# Designing a minibinder for RpfG, substitution by substitution

The target is the cyclic di-GMP phosphodiesterase response regulator RpfG from Cytophagales.

Target sequence: MSKIINRIIFVDDDTIQHMINRKNLQRLKPEIELFFFENPFNALEWMEGNDADLLILDVNMPEMSGWDFLDLLQKRGKTIEVKMLTSSMDPSDIELSMNYSMVSGFLIKPLKNEIMAEILGVLP

Starting binder: SEEEAAVRQRAEWMLEFYADYIAQGDKEKARRILKMLLFLIRQHPGDFSEIREEAERLLRELAQ

The two are predicted to dock like this:
């Protein structure tokens, strides 16, 4: 059953990618709500009082790995669909992801329009 | 291409993990890794027909 995605959280320290991804996603679905966090601790704080339909989470961040972020989400009892964002998906990342039921897949950087459209459930 | 070769390598790793999960009797993880594999190869143009057909067949078998 396809899930309707209206609100996406990005946790990724690359601000240039945030600008590109916002522009492309808003073009595909103008009503989409997008929240971009460069600092994973700010994202955790925001999520204490807010929900979203999808979390796009960078595997490699300078202060905290995406996996450490997921551990904190689970400890806090948060349940959200997660797609891991990476430029190089190695075998240890693949294996580790299987320990997190929230993770539904990997997205390879840079995000392409057809994949964004598929995530949004719209035509590209 | 380098991108296609990288995606193929990752898909092959996922099939190895699939075989491990089957040997362990973990059908839930076996099913999940196949779904993740299919999502991965859909992100990239290229000839993944053999891998896609095998993953789809294995998913159907796990659904029985």

Every structure and outcome here is a computed prediction, and none has been checked by experiment.

## R42K

Binder R42, on helix 2, forms a salt bridge with target E118. Where does a lysine variant land relative to the starting design?

Result: On par in predicted binding, so the start remains the running best. K42 keeps the salt bridge, suggesting that either positive side chain serves.

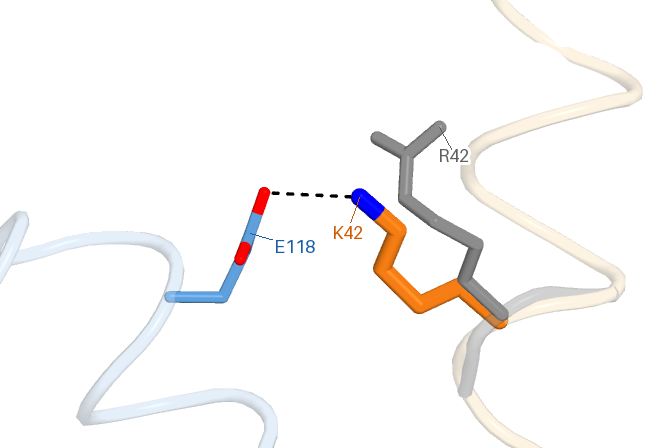
R42K beside target E118, with the old side chain gray, the new one orange and target residues blue. Here and below, any dashes link polar atoms that lie close in one sampled model; the text goes by what most predictions agree on, which may be fewer bonds.

## R10T

On helix 1, binder R10 rests against target M89 and hydrogen-bonds to its backbone. How does a short threonine change binding?

Result: It leaves predicted binding about as is and is not adopted. T10 still touches M89 without the hydrogen bond, so that bond appears dispensable.

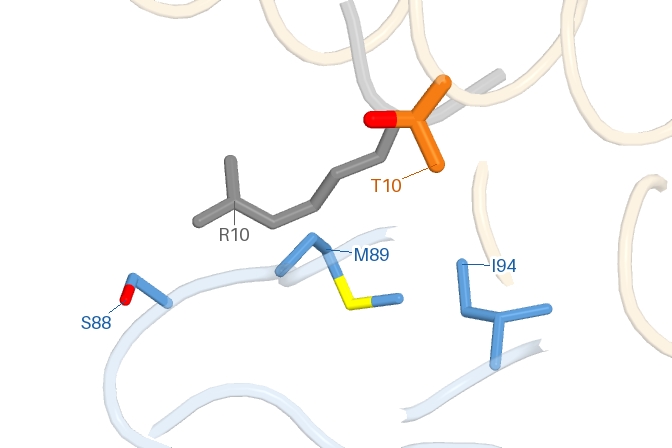
R10T near target S88, M89 and I94.

## W13F/Y18A

Binder W13 covers target D90, P91 and I94, while Y18, also on helix 1, has no lasting target contact. What is the effect of shrinking both?

Result: Unfavourable: predicted binding suffers, and the pair is dropped. No reliable binding position emerges. Losing the broad tryptophan ring is a plausible cause, but Y18A may contribute.

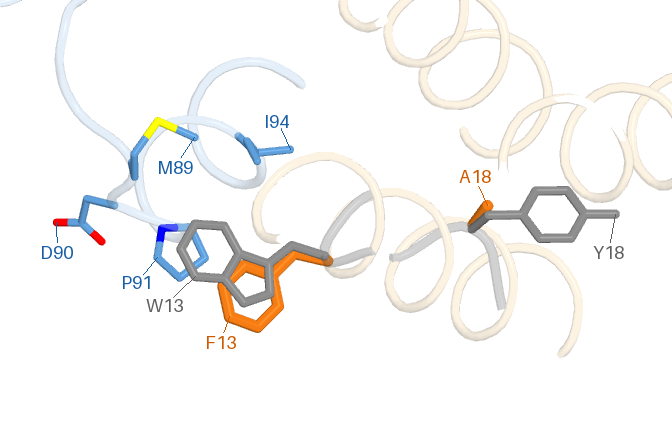
W13F/Y18A with target M89, D90, P91 and I94.

## R10I/F17L

Binder R10 contacts target M89, and binder F17 lies against target P91, I94 and E95. Do branched aliphatic side chains at both helix 1 positions leave affinity intact?

Result: Predicted affinity actually rises sharply, making this the running best. I10 touches both M89 and P91, while L17 retains only E95. Isoleucine may suit that nonpolar patch better than charged arginine or smaller threonine, although neither substitution can be credited alone. Elsewhere, binder R32 and Q43 gain hydrogen bonds to target S97 and K112, respectively, and binder E3 loses its salt bridge to K112.

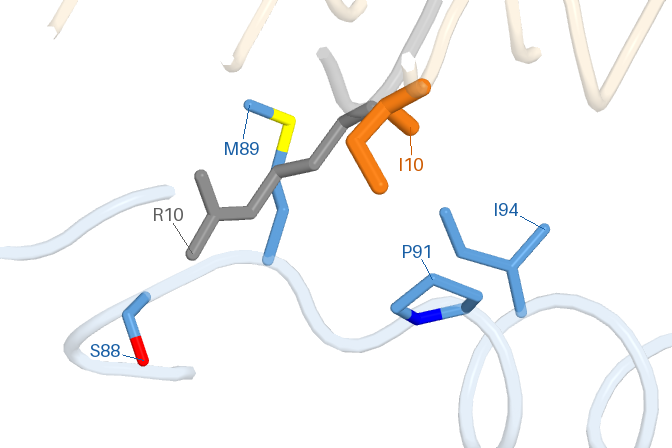
R10I among target S88, M89, P91 and I94.

## V7I/Y21D

On helix 1, binder V7 makes no consistent target contact, whereas Y21 leans on target M98. Where does a variant with isoleucine and aspartate here land relative to the running best?

Result: Far below it in predicted binding, and it is discarded. Its placement is uncertain. A short, charged aspartate is probably a poor partner for methionine, though V7I is not ruled out.

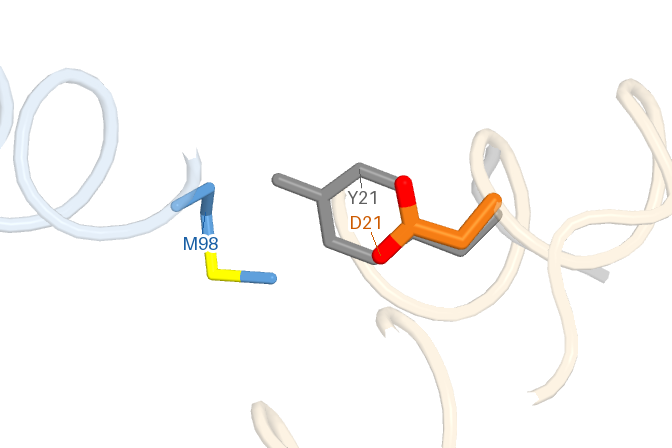
Y21D beside target M98.

## R32M

From helix 2, binder R32 hydrogen-bonds to the backbone of target S97, M98, Y100 and V103, where a helix gives way to a loop. How does methionine change binding?

Result: It severely erodes predicted binding, so arginine stays. M32 still touches M98, but the hydrogen bonds vanish. The end of a helix exposes backbone carbonyls, and arginine likely caps them with donor groups that methionine lacks.

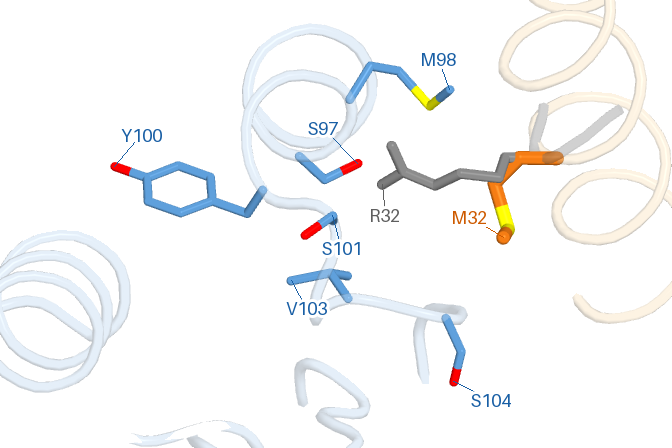
R32M with target S97, M98, Y100 and V103.

## Y21V/R32L

Binder Y21 and R32 both touch target M98, and R32 also grips the surrounding backbone. What is the effect of valine and leucine in their places?

Result: Strongly unfavourable: modelled binding suffers, and neither is kept. The complex has no dependable arrangement. Leucine, like methionine, cannot supply arginine's hydrogen bonds, which may explain the loss whatever Y21V adds.

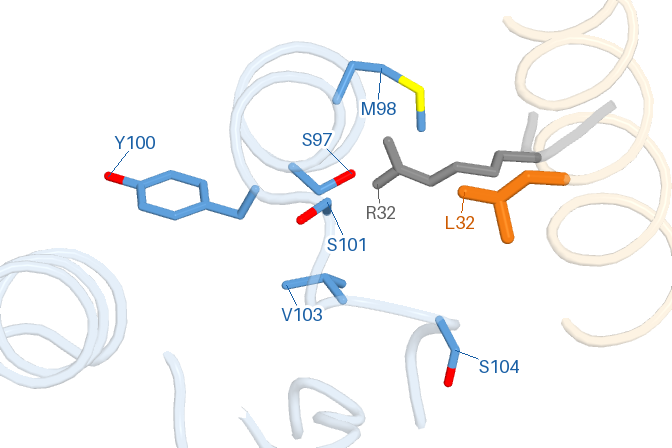
R32L with target S97, M98, Y100 and V103.

## I10N/M14R/L40M

Binder I10 meets target M89 and P91, binder M14 meets target I94, and binder L40 reaches target M89 and I108 from helix 2. Do asparagine, arginine and methionine leave affinity intact?

Result: No, predicted affinity drops steeply, and the variant is set aside. Its contacts cannot be assigned reliably. Bringing an amide and a charge to a hydrophobic patch is a likely cost, but the individual effects are unresolved.

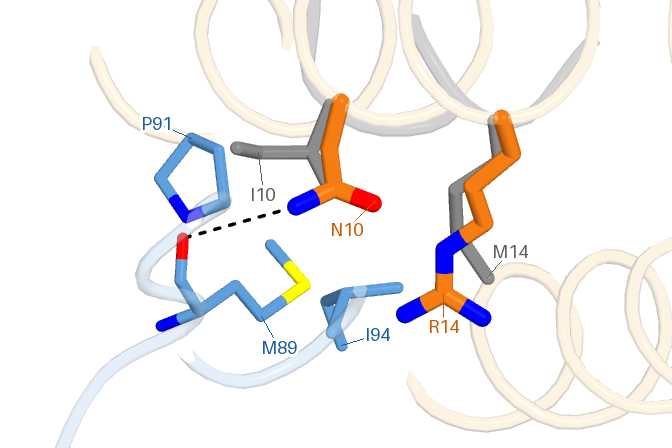
I10N/M14R facing target M89, P91 and I94.

## R32Y/F39H/L40M

Along binder helix 2, R32 holds the target backbone, F39 contacts target K83, F106, L107 and I115, and L40 contacts target M89 and I108. Where does a variant with tyrosine, histidine and methionine land?

Result: Far below the running best in the prediction, so nothing carries forward. The binder finds no convincing position. Losing R32 could suffice, which leaves little to conclude about the other substitutions.

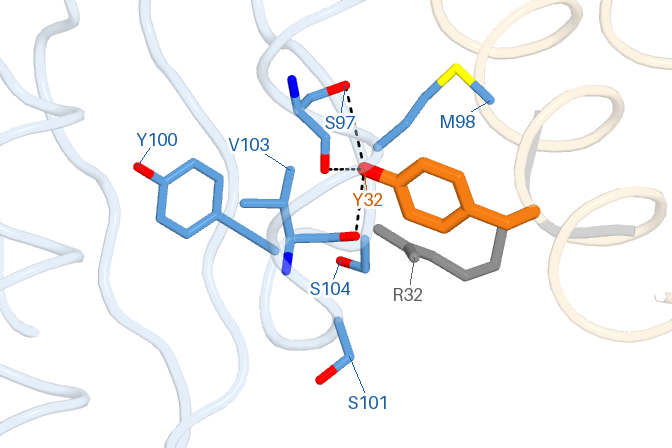
R32Y near target S97, M98, Y100 and V103.

## W13L/K29I/F39Y

Binder W13 spans target P91, I94 and E95. On helix 2, K29 touches target M98 and F39 sits against target F106 and L107. How do leucine, isoleucine and tyrosine change binding?

Result: They greatly erode predicted binding and are dropped. Without a trustworthy model of the complex, the cause is open: the lost tryptophan surface, the added hydroxyl or the branching at position 29 could each matter.

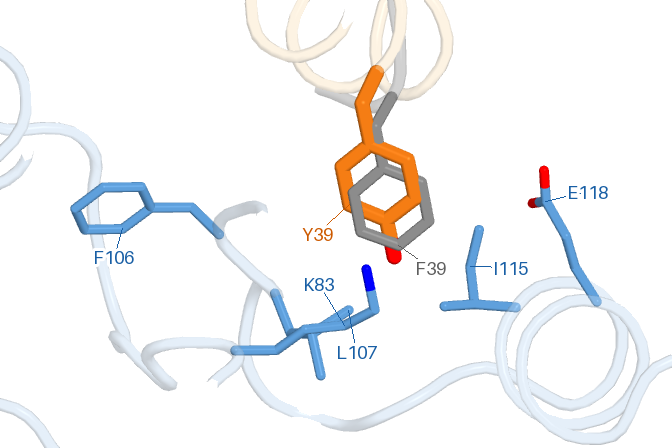
F39Y among target K83, F106, L107 and I115.

## F39L

Binder F39 presses its ring against target K83, F106 and L107 on the strands and I115 on a helix. What is the effect of leucine alone?

Result: Strongly favourable: predicted binding improves, and this becomes the running best. L39 contacts target G105 and L107. Binder M36 trades target F106 for V103 and S104, and binder R42 gains target I115. The smaller hydrophobic side chain may let helix 2 settle more comfortably.

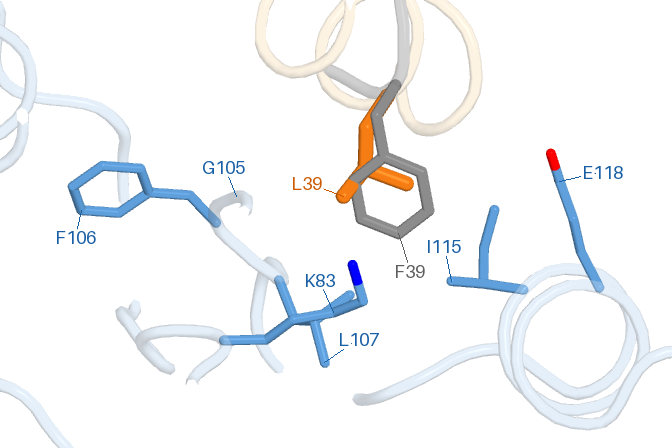
F39L with target K83, G105, F106, L107 and I115.

## L39S/L40I

Binder L39 now rests on target G105 and L107, and its neighbour L40 on target M89. Do serine and isoleucine leave affinity intact?

Result: No, computed affinity falls sharply, and both leucines stay. I40 still reaches M89, but S39 only grazes target F106, and binder R32, M36 and R42 each lose some packing. Serine is probably too small and polar here, though L40I may share the blame.

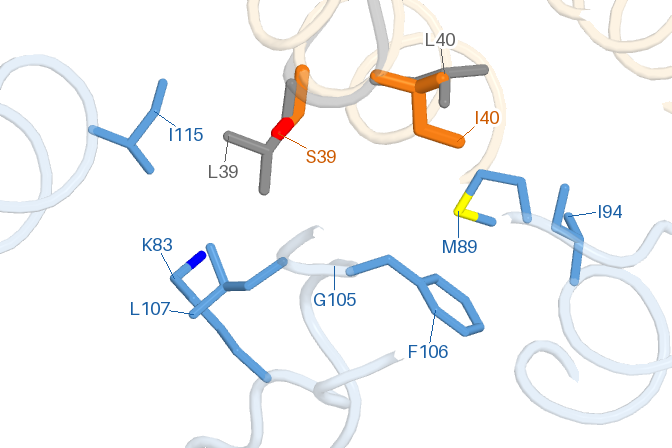
L39S/L40I near target M89, G105, F106 and L107.

## M36Q

In the middle of helix 2, binder M36 lies across target M98, V103, S104 and G105. How does glutamine, similar in length but polar, change binding?

Result: It erodes predicted binding heavily, so methionine remains. Q36 gains a hydrogen bond to target S97 but keeps only G105 as a packing partner. The new bond apparently cannot repay the lost nonpolar contact.

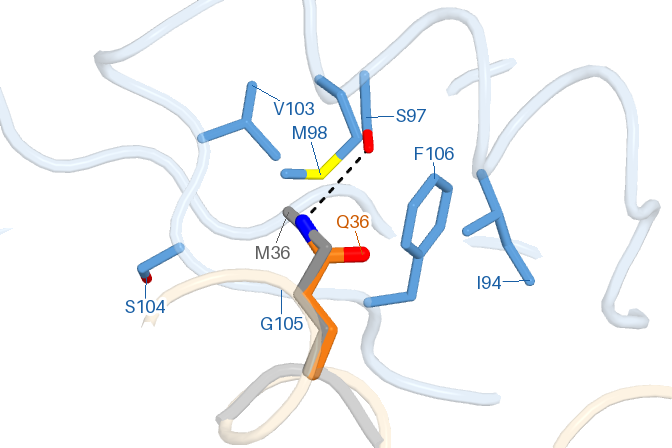
M36Q with target S97, M98, V103, S104 and G105.

## M14Q/E28W/R42M

Binder M14 touches target I94. On helix 2, E28 just brushes target S101, and R42 pairs with target E118. What is the effect of glutamine, tryptophan and methionine together?

Result: Strongly unfavourable: predicted binding suffers, and all are discarded. Q14 keeps I94 and W28 leans on S101, while M42 touches target I115 and E118 without a salt bridge. Binder M36 also loses target M98 and V103. The missing charge pair and thinner packing are plausible causes, but no substitution is isolated.

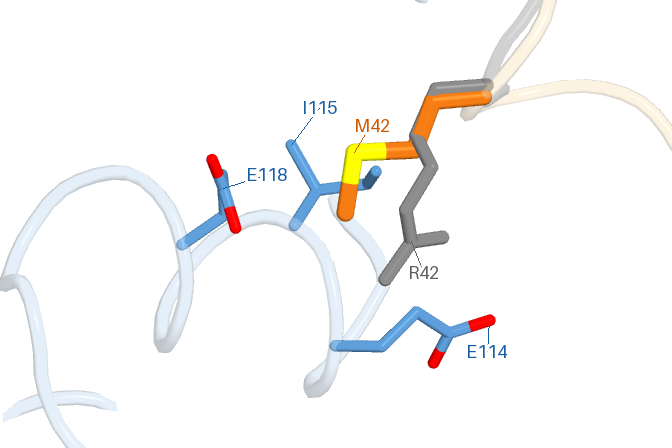
R42M beside target E114, I115 and E118.

## R42K with L39 in place

In the running best, binder R42 touches target I115 as well as pairing with E118. Where does the lysine variant land in this setting?

Result: On par in predicted binding, and the running best stands. K42 lies against both residues and preserves the salt bridge, again suggesting that charge matters more than the group carrying it.

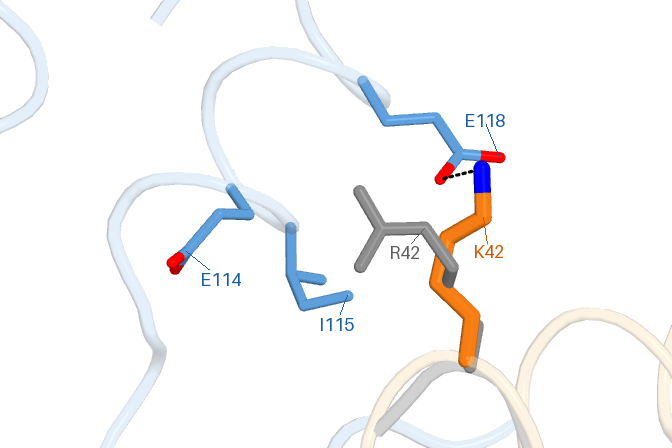
R42K beside target E114, I115 and E118.

## M14R/L40V/Q43V

Binder M14 and L40 touch target I94 and M89, respectively. Binder Q43, at the end of helix 2, hydrogen-bonds to the strand backbone at target F106 and I108. Do an arginine and two valines leave affinity intact?

Result: No, predicted affinity plunges, and the variant is rejected. Its binding position is unresolved. Valine has no amide to pair with the strand, a likely cost, although M14R also appears in an earlier large loss.

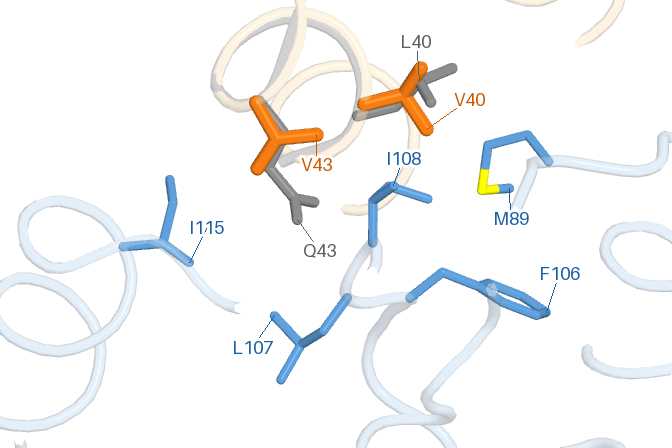
L40V/Q43V laid onto the earlier design's pose, with target M89, F106, L107 and I108.

## Y18A/I33L/R42K

Binder Y18 has no regular target partner, I33 on helix 2 touches target M98, and R42 pairs with target E118. How do alanine, leucine and lysine change binding?

Result: They boost predicted binding, and all join the running best. A18 still has no regular partner, L33 keeps M98 and K42 keeps the salt bridge. Binder M36 regains target F106, while binder L39 loses target L107. These shifts do not clearly explain the gain. Since Y18A is tolerated here, W13F looks the likelier cause of the W13F/Y18A loss.

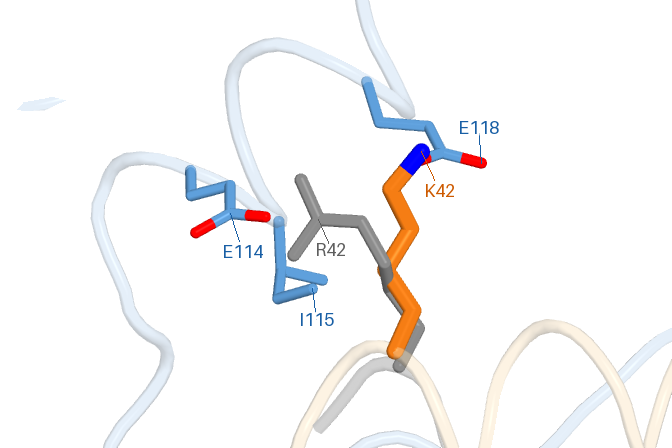
R42K with target E114, I115 and E118.

## R8K

Binder R8 sits on helix 1 without persistent target contact. What is the effect of exchanging it for lysine?

Result: Neutral: predicted binding is essentially unaltered, and R8 stays. K8 does not engage the target either, which likely explains the tolerance, even though binder I10 loses touch with target M89.

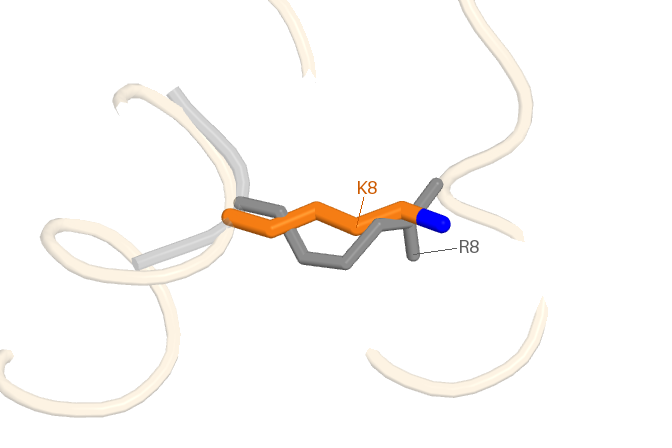
R8K, with no target residue close enough to be drawn.

## Y21F/H44M

Binder Y21 rests on target M98, and H44, in a binder loop, only skims target I108. Do phenylalanine and methionine leave affinity intact?

Result: Yes, predicted affinity is about the same, and the running best is unchanged. F21 keeps M98, M44 remains marginal, and binder L40 regains I108. The ring at position 21 seems sufficient without its hydroxyl.

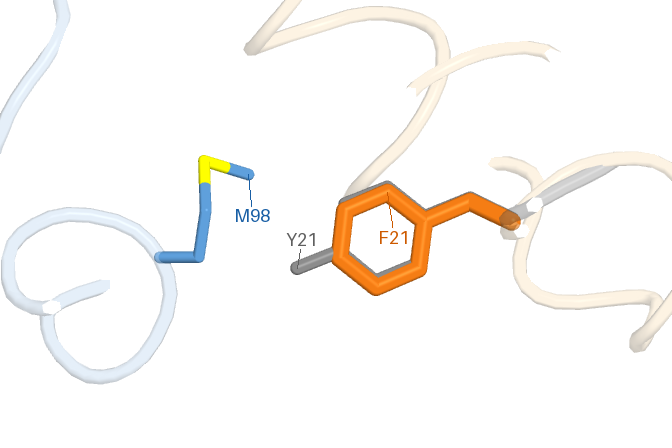
Y21F beside target M98.

## The overall best: R10I/F17L/Y18A/I33L/F39L/R42K

This design has a confidently modelled interface and is predicted to bind far better than the start.

Final binder: SEEEAAVRQIAEWMLELAADYIAQGDKEKARRLLKMLLLLIKQHPGDFSEIREEAERLLRELAQ

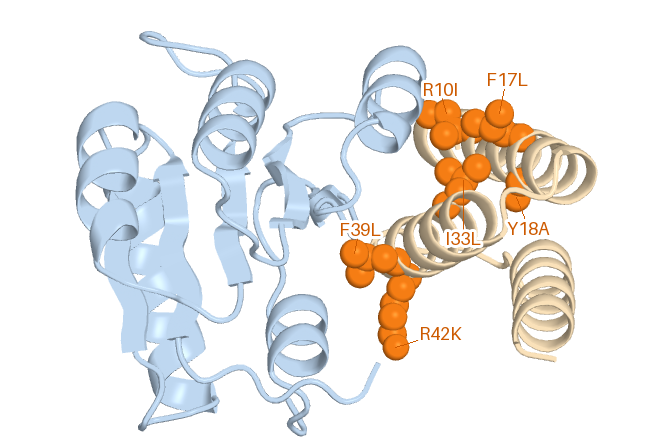
The whole final complex, with the target pale blue, the binder pale orange and side chains that differ from the start as orange spheres.

## What does this target want from a binder?

The predictions favour nonpolar cover for target M89, P91, I94 and M98, supplied by binder I10, W13, M14, L33, L40 and an aromatic ring at 21. Along target V103 to L107, they favour methionine at binder position 36 and leucine over phenylalanine at 39.

They also favour polar anchors on the binder: R32 for the backbone at the target's helix end, Q43 for its strand, and lysine or arginine at 42 for target E118. Single substitutions support the preferences at 32, 36 and 39 most directly, while the rest lean on contacts and combined changes.

The changes to avoid, by these predictions, are removing the hydrogen-bond donors at 32 and making 36 polar. More tentatively, they include shrinking W13, putting polar side chains at 14 or 39 or aspartate at 21, and giving up the charge at 42 or the amide at 43.